The binder covered a surface of helices and loops on a DUF1284 domain-containing protein from Rhizobium, where aromatic side chains lay among polar and charged ones. That binder was a nanobody, and its variants were each built on the best design so far. All structures and binding effects described here were predicted by computation, and none was measured.

Target sequence: MVPVRLRGHHFLCVLTYRGYGYTEPFVENMTRLVGEIEAGRPVILCKGPDDICGGFTQHCRTVSDHDCGQPHTREMDQTAVEAINALVPVQSGEPFVMDAAMIAALRSGFADNSIRKACLRCSWSDFCTQIAREEYADVKLFET

Starting nanobody: EVQLVESGGGLVQAGGSLRLSCVASGITFGDYYLAWYRQPPGNERDWVATIVYGGTLYADSVKGRFTVSRDNAKNTLYLQMNSLEPEDTATYYCWDDPYGIWGQGTLVTVSS

Residues were numbered sequentially along each chain, without an antibody numbering scheme. In the starting model, the binder's Y33 in CDR1 and T50, V52 and L57 in CDR2 covered a hydrophobic patch formed by target Y20, W124, F127 and I131. Framework residues reached target D126, Q130, R133 and E134, while CDR3 met target Y22, H59, V63 and S123.

The first variant combined L57R in CDR2 with P98R in CDR3 and was predicted to be severely damaging. L57 had rested against target F127, Q130 and I131, and P98 against target V63. With both replaced by long, charged side chains, no reliable binding arrangement emerged, and neither mutation could be blamed alone.

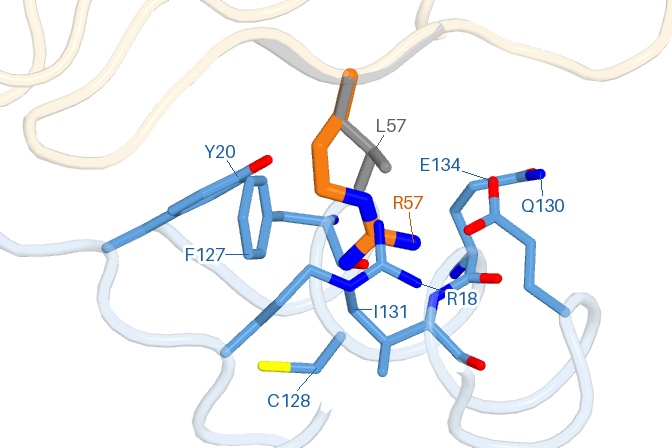
L57R is laid onto the earlier design's pose, with the old side chain gray, the new one orange and target residues, including F127, Q130 and I131, blue. Each close-up shows one of several predicted models, with close polar atoms joined by dashes; the description keeps to bonds found in a majority of the models.

G55P in CDR2 had a strongly negative predicted effect. The glycine had only grazed target Y20, yet the proline variant could not be placed with confidence. Proline restricts the backbone, so the loop may have needed a shape that glycine allowed.

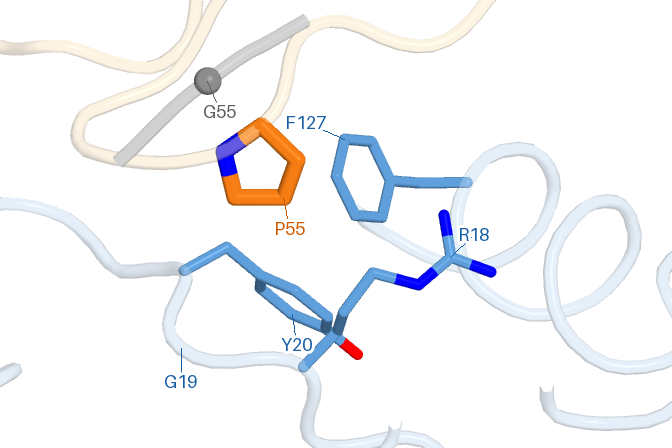
G55P is shown with target R18, G19, Y20 and F127.

Together, Y33I in CDR1 and Y53H in CDR2 were expected to hurt. I33 kept target W124 but exchanged target F127 for Y22. H53 preserved the tyrosine's backbone hydrogen bond to target G21 and its packing on target T23, E24 and V27. Elsewhere, binder D97 lost target Y22, and binder Y58 lost its bond to target Q130. Weaker aromatic packing was a plausible cause, though the mutations were not separated.

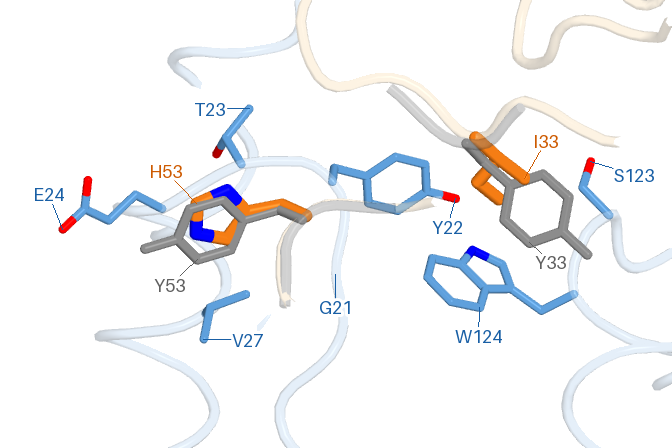
Y33I and Y53H appear with target G21, Y22, T23, E24, V27 and W124.

G55A was predicted to be damaging. Alanine pressed on target Y20, which glycine had scarcely reached, but binder Y32 lost target H59 and binder Y58 lost its bond to target Q130. Taken with the proline result, this suggested that position 55 needed glycine's small size or backbone freedom.

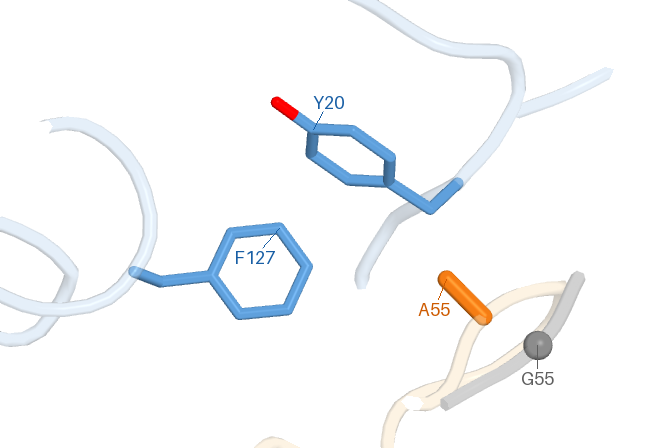
G55A is drawn beside target Y20 and F127.

In CDR1, D31E was predicted to be tolerated, with no clear gain, and was not kept. Aspartate had brushed target G21 and Y22. Glutamate also reached target T23 and E24, but just as lightly, as might be expected of a conservative change at the rim of an interface.

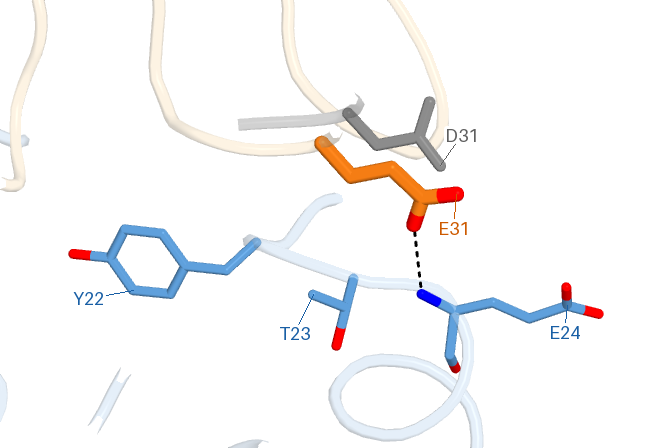
D31E is shown near target Y22, T23 and E24.

Y53R was expected to hurt badly. Tyrosine had lain against target T23, E24 and V27, whereas arginine gave no dependable model of the complex. Although target E24 offered an opposite charge, a flat ring apparently suited this spot better than a flexible cation.

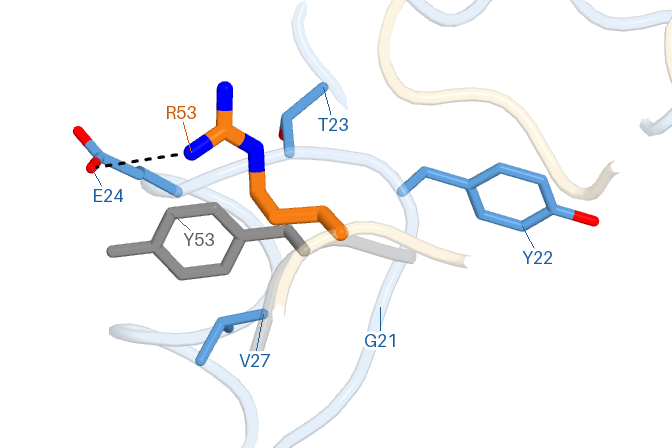
Y53R appears with target G21, T23, E24 and V27.

The predicted effect of Y99L in CDR3 was neutral, and the tyrosine stayed. Its hydrogen bond to target H59 disappeared, and leucine found no lasting partner. Binder Y32 and W95 also lost their packing on target H59 and S123, respectively, so these contacts seemed to contribute little in this design.

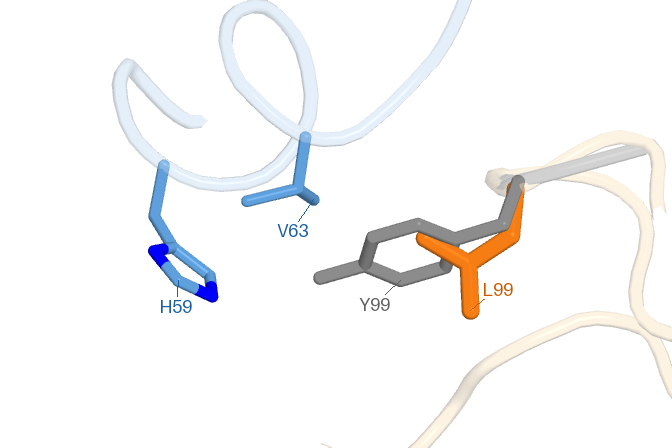
Y99L is drawn with target H59 and V63.

D97G in CDR3 was predicted to be advantageous and gave a new best design so far. Aspartate had hydrogen-bonded to target Y22 and S123 but sat near the like charge of target D65. Glycine bonded to target S123 through its backbone, while binder D31, Y37 and P98 gained packing on target T23, D126 and Y22, respectively. Holding a carboxylate in the interface may have cost more than its hydrogen bonds repaid.

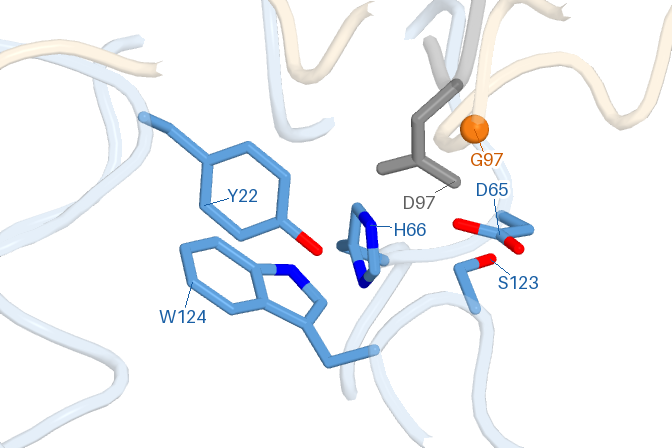
D97G is shown among target Y22, D65, H66, S123 and W124.

On that new background, Y33W had a negative predicted effect. Tyrosine had touched target Y22, W124 and F127, and tryptophan traded the last of these for target S123. Binder G97 lost its bond to target S123, and binder P98 left target Y22. Like isoleucine earlier, the larger ring gave up target F127, and it may also have crowded CDR3.

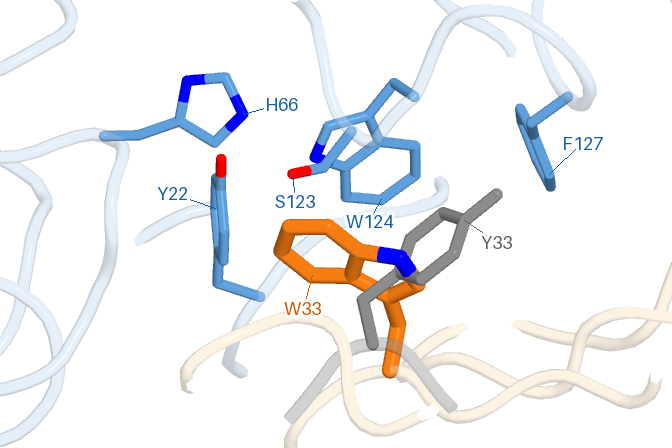
Y33W appears with target Y22, S123, W124 and F127.

The CDR2 pair G54R and L57F was predicted to be highly damaging. G54 had lightly touched target G19 and Y20, and L57 had fitted against target F127, Q130 and I131. No trustworthy pose remained. Both mutations added bulk, and either could have spoiled the fit.

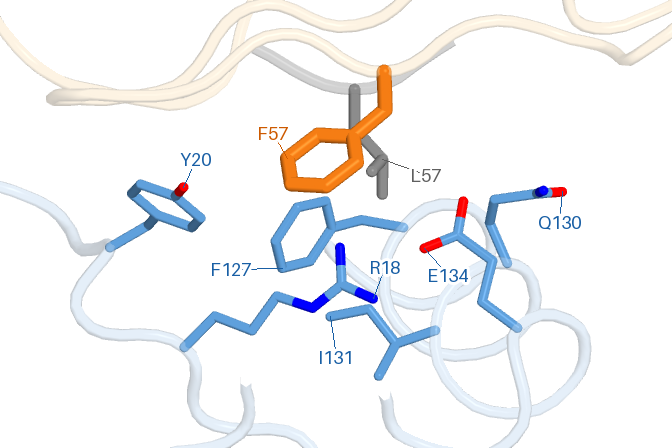
L57F is drawn with target F127, Q130 and I131.

For L57T alone, the predicted effect was strongly negative. Threonine still met target F127 and Q130 but no longer reached I131. Binder Y33 also lost target F127, and CDR3 lost contacts with target S123 and Y22. The shorter, more polar side chain probably filled the hydrophobic patch too poorly to keep the nanobody well seated.

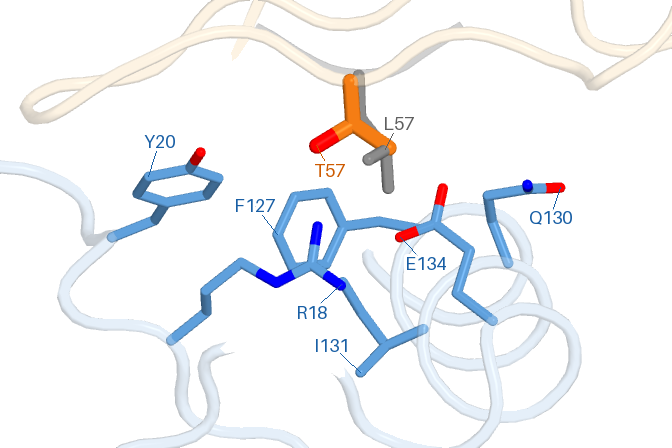
L57T is shown beside target F127, Q130 and I131.

Y58G in CDR2 was expected to make little difference and was not carried forward. Tyrosine and glycine alike only skimmed target Q130, and a few packing contacts shifted elsewhere. Although it directly followed binder L57, this large side chain appeared dispensable.

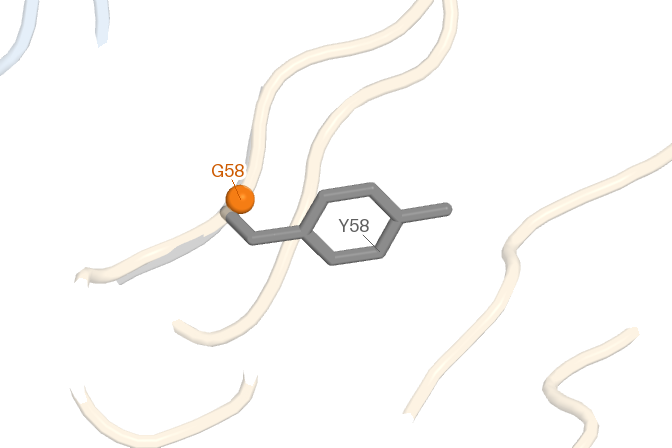
Y58G is shown with no target residue close enough to be drawn.

P98L in CDR3 was expected to help, and it joined D97G in the best design so far. Proline had touched target Y22 and H66 and shared a backbone hydrogen bond with target D65. Leucine extended the packing to target C60 and V63, and its backbone bonded to target H66 instead. Binder Y99 also gained a hydrogen bond to target H59. The longer nonpolar side chain probably covered surface beyond proline's reach.

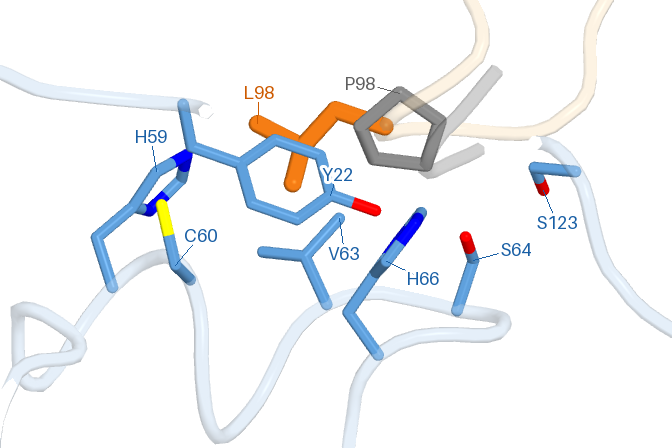
P98L appears among target Y22, H59, C60, V63 and H66.

Y53G was predicted to be very damaging. It removed the ring that had covered target T23, E24 and V27, and the complex could no longer be modelled confidently. Glycine could in principle still have made the backbone bond to target G21, so the side chain itself seemed to matter.

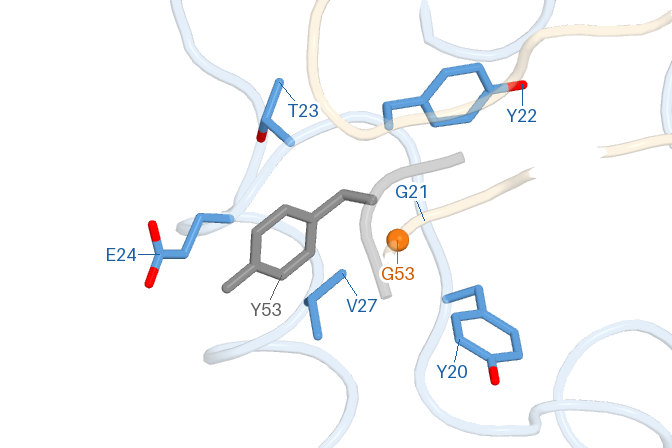
Y53G is drawn with target G21, T23, E24 and V27.

L57Y was expected to hurt greatly. Leucine's fit against target F127, Q130 and I131 gave way to an uncertain pose. Since threonine had also fared poorly, the site appeared to select for leucine's size and shape as well as its nonpolar character.

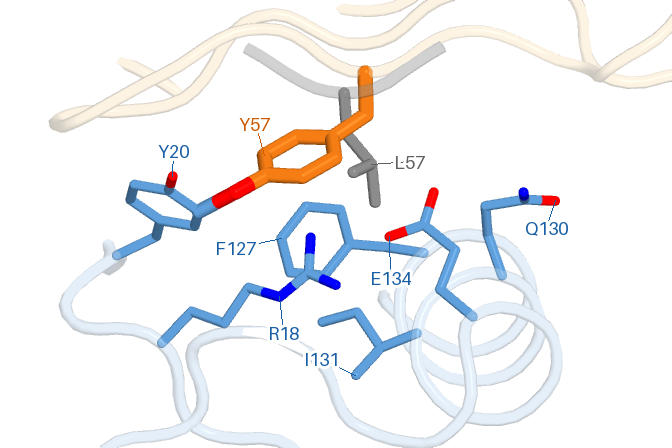
L57Y is shown near target F127, Q130, I131 and E134.

The predicted effect of Y32G in CDR1 with G100K in CDR3 was positive, and both entered the best design so far. Y32 had made only glancing contact with target G21, Y22 and T23, whereas G32 formed a backbone-to-backbone hydrogen bond with target Y22. G100 had lacked a steady partner, but K100 packed against target D65, formed a salt bridge with it and hydrogen-bonded to the backbone of target R121. Either mutation, or both, could have supplied the gain.

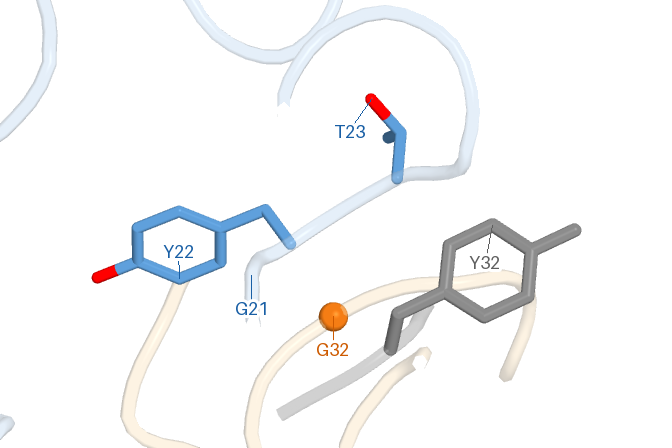
Y32G appears beside target G21, Y22 and T23.

Restoring the aspartate with G97D was predicted to be damaging. In place of glycine's backbone bond to target S123, it hydrogen-bonded to target Y22, S123 and W124. However, binder Y37 lost its hydrogen bond and packing with target D126, and binder W95 came away from target S123. In both backgrounds, then, aspartate seemed to buy local hydrogen bonds at the expense of fit elsewhere.

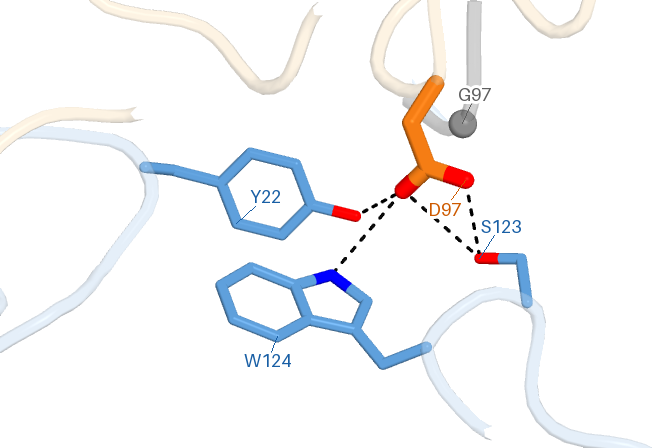
G97D is drawn with target Y22, S123 and W124.

The best design overall carried Y32G, D97G, P98L and G100K, and its predicted binding was far better than that of the starting nanobody.

Final sequence: EVQLVESGGGLVQAGGSLRLSCVASGITFGDGYLAWYRQPPGNERDWVATIVYGGTLYADSVKGRFTVSRDNAKNTLYLQMNSLEPEDTATYYCWDGLYKIWGQGTLVTVSS

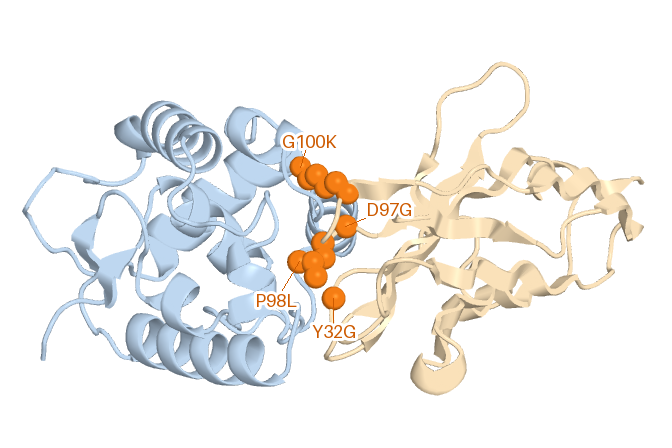
The whole final complex is shown with the target pale blue, the binder pale orange and the side chains that differ from the start as orange spheres.

Against this target, the predictions favored a binder anchored by leucine at 57 on target F127, Q130 and I131, tyrosine at 33 on target Y22, W124 and F127, and tyrosine at 53 on target T23, E24 and V27. Framework Y37, W47, D60 and K63 added contacts along target D126, Q130 and E134, though they were never varied. Around that core, the predictions preferred glycine at 55 and 97, leucine at 98 reaching target C60 and V63, and, as a pair, glycine at 32 with a lysine at 100 facing target D65. Binder positions 31, 58 and 99 tolerated the substitutions tried. The changes to avoid, by these predictions, were replacing L57, removing the ring at 53, enlarging the residues at 33 or 55, and placing aspartate at 97, however attractive its hydrogen bonds looked.